Mutational analysis of a minibinder against a DUF2383 protein

The target is a DUF2383 domain-containing protein from Gemmataceae.

Target sequence: MSTATHETMTCDTDALNSLLRGELSAVETYTQAMGKFDDPEVVAELQKIRDEHSRAVRELRDHVITFGGAPAESSEVWGTFTATVTATAKALGPATVLAALRQGEEHGIGAYEDALHNEDIHPDCHRMIRGDLLPACRRHVEGLNHLLGCSHHD

Starting binder sequence: PPPSSAALALGGRSLTPYERRVVERQVAYLERVVARHRRRVRLGEAPPSVAHGLPAVARDFLRDMLALD

Folding the sequences together gives this model.
Amino acid sequence: MSTATHETMTCDTDALNSLLRGELSAVETYTQAMGKFDDPEVVAELQKIRDEHSRAVRELRDHVITFGGAPAESSEVWGTFTATVTATAKALGPATVLAALRQGEEHGIGAYEDALHNEDIHPDCHRMIRGDLLPACRRHVEGLNHLLGCSHHD
Amino acid sequence: PPPSSAALALGGRSLTPYERRVVERQVAYLERVVARHRRRVRLGEAPPSVAHGLPAVARDFLRDMLALD
Repeated sequence: MSTATHETMTCDTDALNSLLRGELSAVETYTQAMGKFDDPEVVAELQKIRDEHSRAVRELRDHVITFGGAPAESSEVWGTFTATVTATAKALGPATVLAALRQGEEHGIGAYEDALHNEDIHPDCHRMIRGDLLPACRRHVEGLNHLLGCSHHD
Repeated sequence: PPPSSAALALGGRSLTPYERRVVERQVAYLERVVARHRRRVRLGEAPPSVAHGLPAVARDFLRDMLALD
């Protein structure tokens, strides 16, 4: 097997695909969640967040391709999370949808933080995560906090 | 620190008996999904992945709601 410096262009594309599957799941989950609200302010914020996740999908796909991997095309967990969100919203109301999305974003933050400690991920990917994708997830949590605060305390 | 997602979902109220049953059924379903995924990873049939933790995240969110009730 090659040395630890494997032509300096190696990258753990399985780890990148793990992140990519998370982002594909987020795109679908936000798409479904938007259908649960009539308030145009809520729908617009969810759409903005979904679009940011769609950009993350494109960036992660591009990095997987750059490092010789086959980019994931679907999330294995999409149906499970969407089914949970739908059942919860049906029973408990739309604020529960926003809270579930917030929990999903916090999971994504943890995944990006773990990726930053993964030495097998290329420094270019670390820069993208640190400078763009992780901060975006943090902004999504704050946006969801705002929507939840307006729902419960205004 | 901000309240948990489960606390935000409930907004200080209790679950009705119907709502509690729905949440309990979802927890039971997600426990089976998590167990199947863990088995597949252990058997080498699926890769270990932090991003594949979403069923466990959903389960824990719903368990937290039950615990707050």

All structures and effects on binding described here are predicted by computation, and none has been measured experimentally.

Trial 1 introduces L8Q and L62N into the starting binder. L8, in helix 1, lies against target R102 and L148, and L62, in helix 3, against target T84. The pair is predicted to be tolerated, and the starting design remains the current lead. Q8 retains the L148 contact and hydrogen-bonds to target R102, while N62 hydrogen-bonds to target T88. These bonds may offset the lost nonpolar packing.

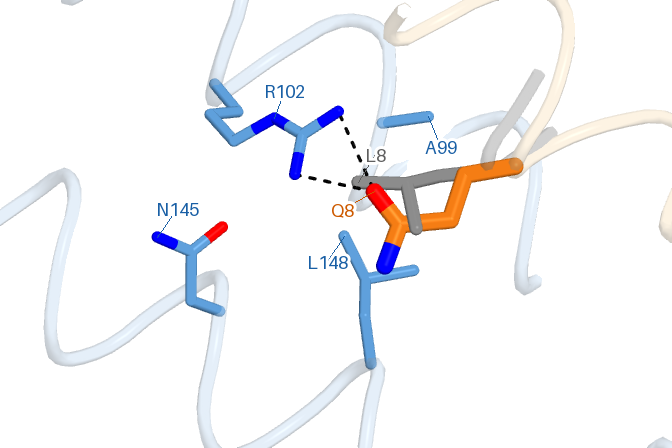
L8Q near target R102 and L148, with the old side chain gray, the new one orange and target residues blue. Only one of the repeated predictions is pictured each time, with dashes for its possible hydrogen bonds; a bond that most other predictions lack is treated as absent in the text.

Trial 2 combines G53L, at a loop position without a stable target contact, with F61Q in helix 3, where phenylalanine rests on target T96, A99, A100 and Q103. The variant is predicted to bind worse. It cannot be placed reliably on the target, but removing a ring from this alanine-containing patch is a plausible cause.

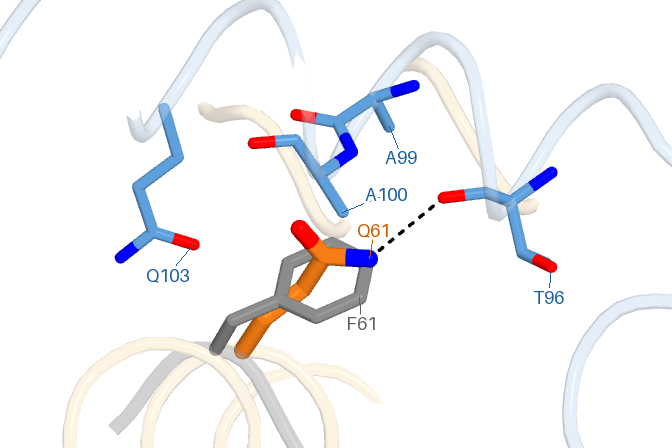
F61Q with target T96, A99, A100 and Q103.

Trial 3 pairs G53T, at the same loop glycine, with P55H, replacing a helix 3 proline that contacts target V77 and T80. The modelled interaction is essentially unchanged. H55 keeps only the T80 contact and T53 grazes target H107, suggesting that the proline is not essential.

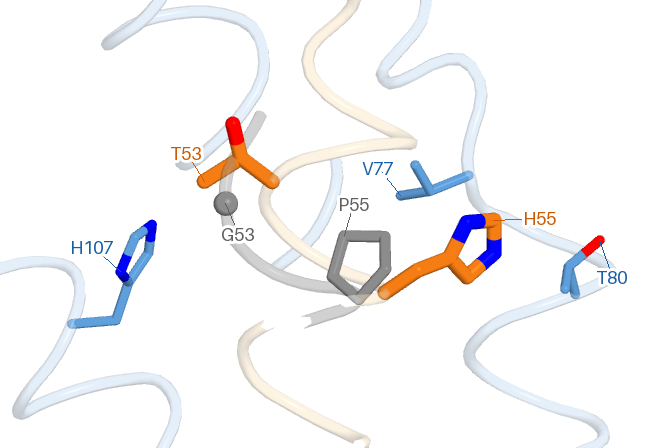
P55H and G53T with target V77, T80 and H107.

Trial 4 makes S5W and Y18F. S5, in helix 1, hydrogen-bonds to target R102, Q103 and the A99 backbone, and Y18, in helix 2, touches target A91. The modelled interaction gets much weaker, and no dependable complex emerges. Tryptophan probably disrupts the serine's hydrogen bonds and crowds the site, although neither mutation is tested alone.

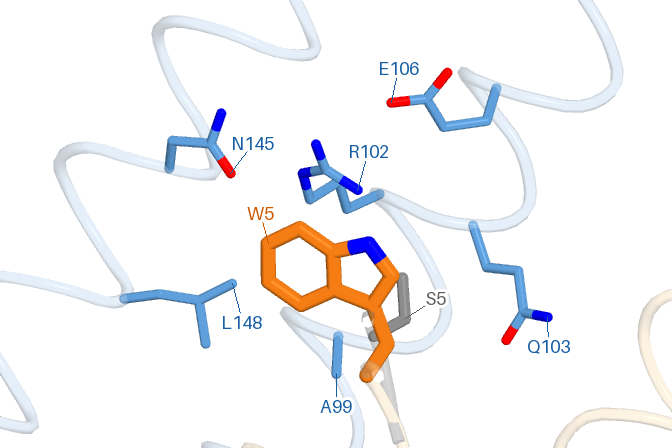
S5W with target A99, R102, Q103 and their neighbours.

In trial 5, S49R replaces a loop serine that only brushes target S18. The variant comes out level with the current lead in the prediction. R49 forms a salt bridge with target D12, a gain perhaps cancelled as binder Y18 and P55 lose contact with target A91 and T80, respectively.

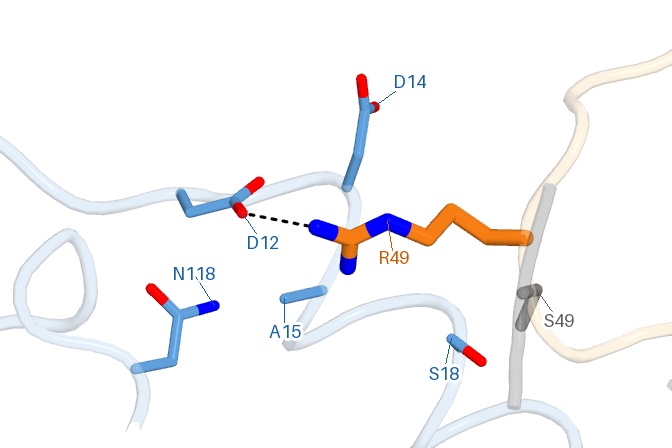
S49R with target D12, D14 and S18.

Trial 6 tests L8A, shortening the helix 1 leucine that meets target R102 and L148. Predicted binding holds steady. A8 still reaches L148, and binder S4 gains a backbone hydrogen bond with target R102, so the bulk of leucine appears dispensable here.

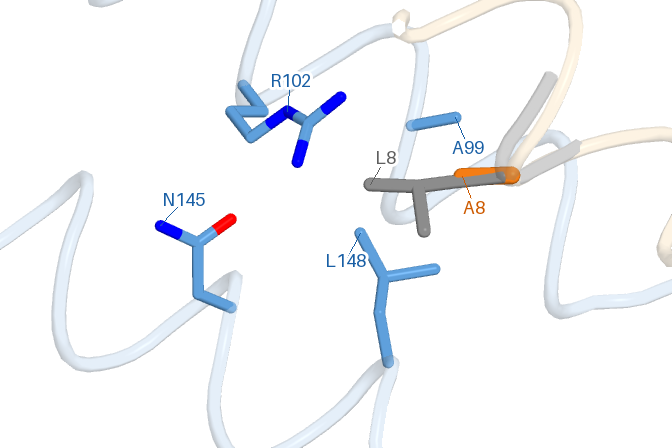
L8A with target A99, R102, N145 and L148.

Trial 7 introduces R36E in helix 2 and A51E in the following loop, where neither original residue consistently touches the target. Together they are predicted to be neutral. E36 stays out of contact, while E51 settles against target R21 and V77 with no evident net benefit.

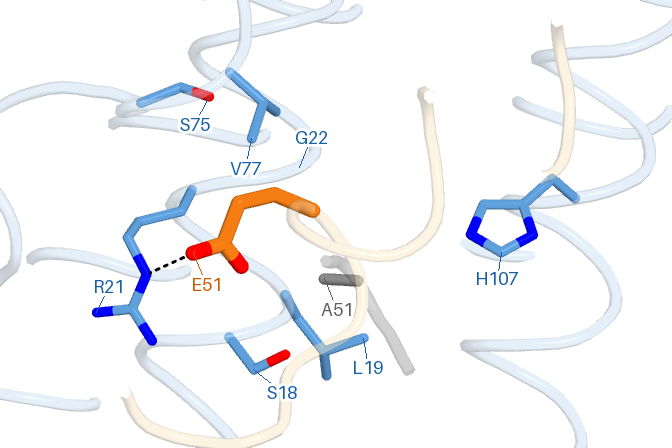
A51E with target R21, V77 and surrounding residues.

Trial 8 combines Q26H, at a helix 2 position touching target A87, with P55Y, at the proline beside target V77 and T80. The modelled interaction is neither stronger nor weaker. Both new rings keep the same partners, which suggests that these sites have room for larger side chains but gain little from them.

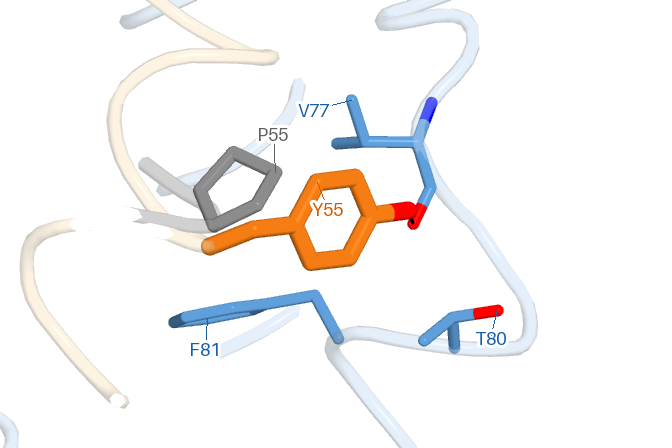
P55Y with target V77, T80 and F81.

Trial 9 makes S49H at the loop serine that skims target S18. The mutation is predicted to be tolerated. H49 lies against target S18 and R21, but as with arginine, added contact from this position seems to matter little.

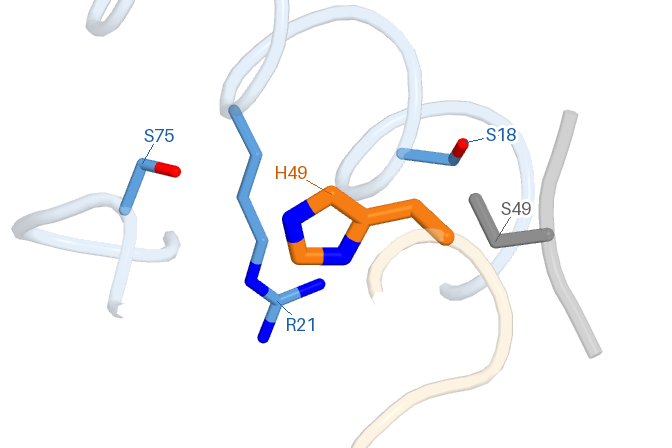
S49H with target S18, R21 and S75.

Trial 10 joins E19L, at a helix 2 glutamate resting on target L92, with G53Q at the unengaged loop glycine. The prediction shows no clear change. L19 contacts target A91 and L92, and Q53 hydrogen-bonds to target H107. Binder Y18 and V22 both lose contact with target A91, however, so gains and losses may balance.

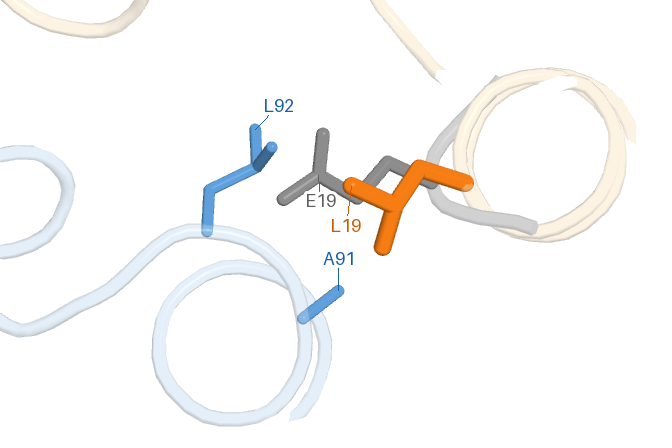
E19L with target A91 and L92.

Trial 11 introduces S4D and L62D. S4, just ahead of helix 1, has marginal contact with target R102, and L62 lies on target T84. The pair is predicted to be severely damaging and leaves the binding mode uncertain. Because the similarly sized asparagine is tolerated at position 62, the cost of partly burying a negative charge is a likelier explanation than size, though S4D may contribute.

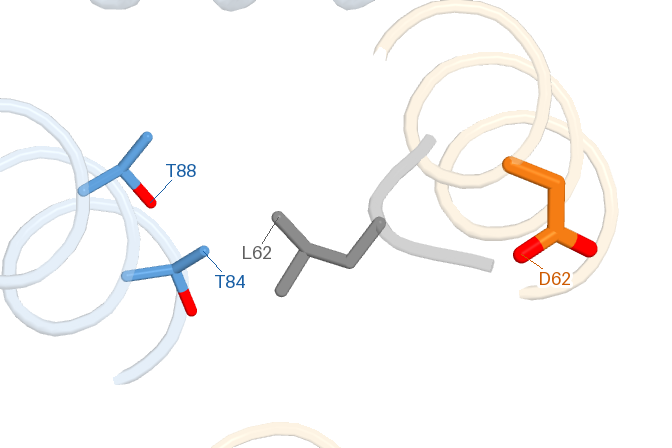
L62D, with the variant laid onto the earlier design's pose, beside target T84 and T88.

Trial 12 makes F61N alone, removing the ring that covers target T96, A99, A100 and Q103. The variant comes out behind in the prediction. No reliable structure is available, but the loss can be assigned to position 61, where a small polar amide presumably cannot replace the ring's broad packing surface.

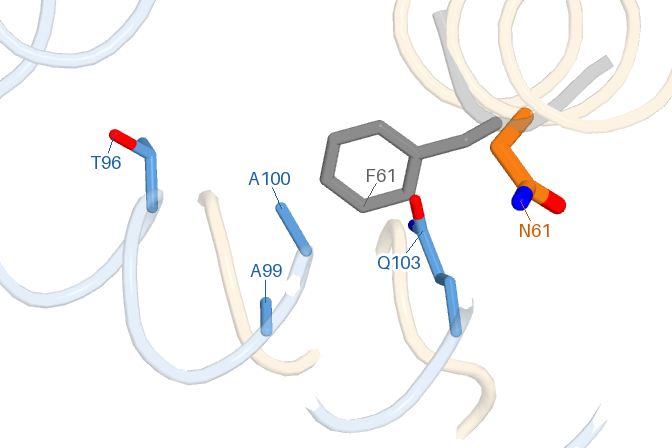
F61N with target T96, A99, A100 and Q103.

Trial 13 alters two loops with G11T and A51S. G11 lightly touches target H152, and A51 has no persistent partner. The modelled interaction gets weaker, and the binder's placement becomes uncertain. The original contacts do not explain this result.

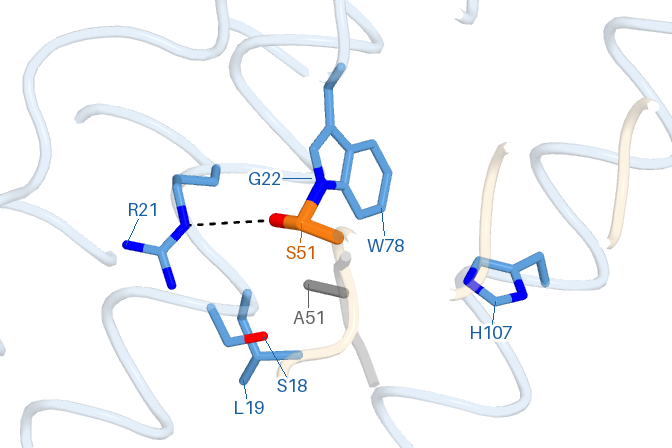
A51S with target S18, R21, G22 and nearby residues.

Trial 14 couples H52Y, at a loop position with no regular target contact, to F61S, at the ring lying over target T96, A99, A100 and Q103. The variant is predicted to bind worse and has no well-defined pose. This fits the other polar replacements of F61, although an effect of H52Y cannot be excluded.

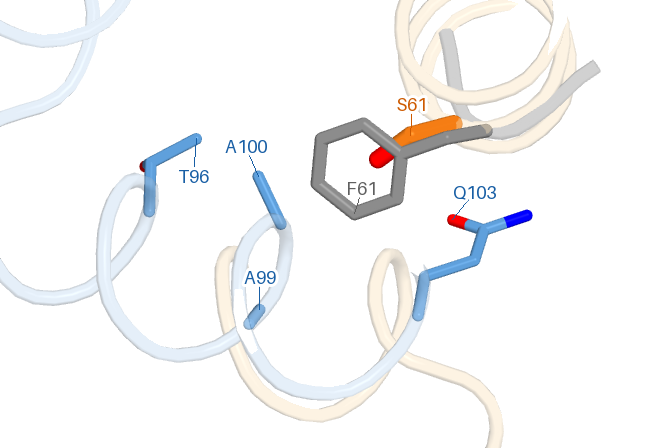
F61S with target T96, A99, A100 and Q103.

In trial 15, R40K exchanges a helix 2 arginine that just reaches target E76. Predicted binding is about the same, and the starting design is still the current lead. K40 keeps the charge but makes no lasting target contact, consistent with a peripheral position.

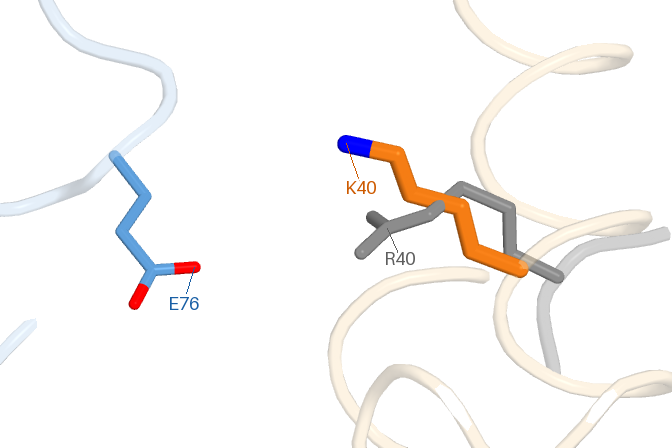
R40K with target E76.

Trial 16 tests L62F at the helix 3 leucine that contacts target T84. The mutation is predicted to be advantageous and is carried forward in the current lead. F62 spans target T84 and T88, probably because the larger ring can cover successive turns of that helix. Elsewhere, binder V23 gains contact with target L92 and binder H52 with target V77, while binder P55 leaves target T80.

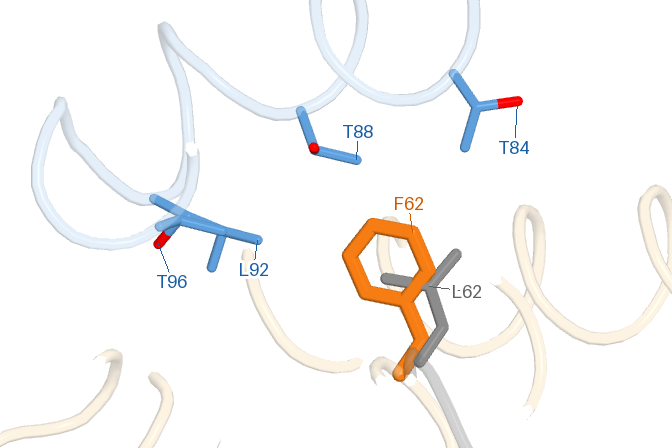
L62F with target T84, T88, L92 and T96.

Trial 17 makes the loop mutations A51R and G53F. In the current lead, A51 sits against target R21 and S75, and G53 grazes target H107. The modelled interaction gets stronger, and both mutations are kept. R51 forms a salt bridge with target D114 and a hydrogen bond to the backbone of target G110, while F53 meets target V77. Charge pairing and added nonpolar contact could each help, and the trial does not separate them.

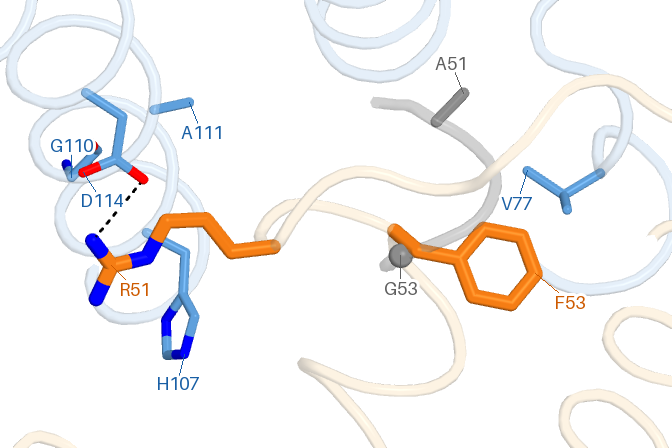
A51R and G53F, with the old binder laid onto the new pose, near target V77, G110 and D114.

Trial 18 introduces V23F and D64S. V23, in helix 2, now contacts target L92, whereas D64, in helix 3, has no stable target partner. The variant falls far behind in the prediction and is discarded. Without a trustworthy pose the cause is uncertain, but phenylalanine may be too large for the space beside target L92, or losing D64 may unsettle the binder's fold.

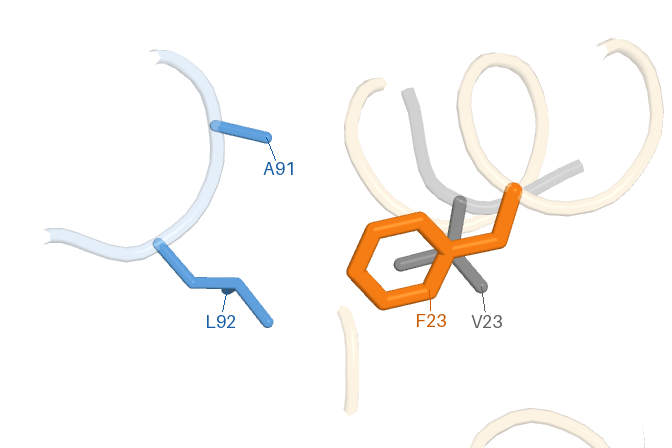
V23F with target A91 and L92.

Trial 19 combines L54S, at a loop leucine lying against target F81, with M65L, at a helix 3 methionine lacking sustained target contact. The variant is predicted to bind much better and becomes the current lead. S54 only brushes target F81, and L65 only brushes target L92, so their own contacts do not explain the gain. Nearby, binder F53 moves from target V77 to S25, and binder V50 gains contact with target R21 and G22. A smaller residue at position 54 may let the loop seat more closely, although M65L could share the credit.

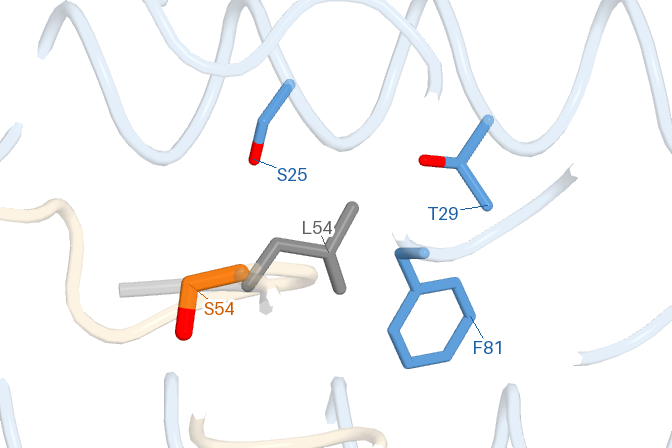
L54S with target S25, T29 and F81.

The best design overall carries A51R, G53F, L54S, L62F and M65L. It is predicted to bind far better than the starting design, and its interface is modelled with confidence.

Final binder sequence: PPPSSAALALGGRSLTPYERRVVERQVAYLERVVARHRRRVRLGEAPPSVRHFSPAVARDFFRDLLALD

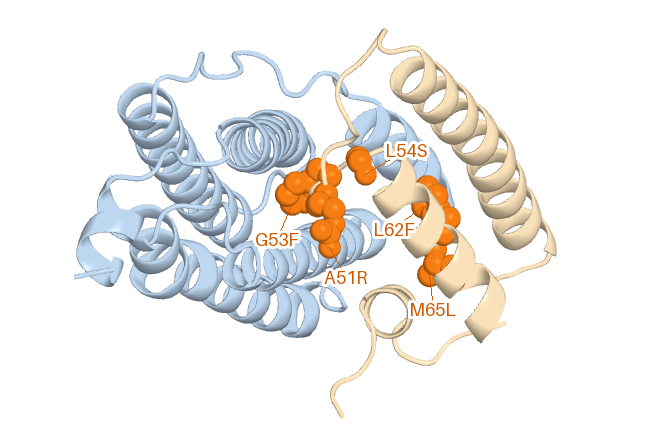
The whole final complex, with the target pale blue, the binder pale orange and side chains that differ from the start shown as orange spheres.

Against this target, the predictions favor aromatic side chains at binder positions 53, 61 and 62. In the final model, F53 nests among target S25, A26, T29, Y30, F81, L101, G104 and E105. F61 covers target T96, A99, A100 and Q103, and F62 lies along target T84, V85 and T88. Single mutations support the choices at 61 and 62, whereas the case for F53 rests on a paired mutation and its modelled contacts.

Around these rings, the favored design has a small hydrogen-bonding serine at position 5 facing target R102 and Q103, a positive side chain at 51 facing target D114, and compact nonpolar residues at 22 and 23 beside target A91 and L92. Serine at 54 and leucine at 65 are favored as a pair. Binder positions 8, 40, 49 and 55 accept the substitutions tried with little predicted effect. The predictions argue against polar replacements of F61 and, less certainly because each comes with a second mutation, against bulky rings at 5 or 23 and a negative charge at 62.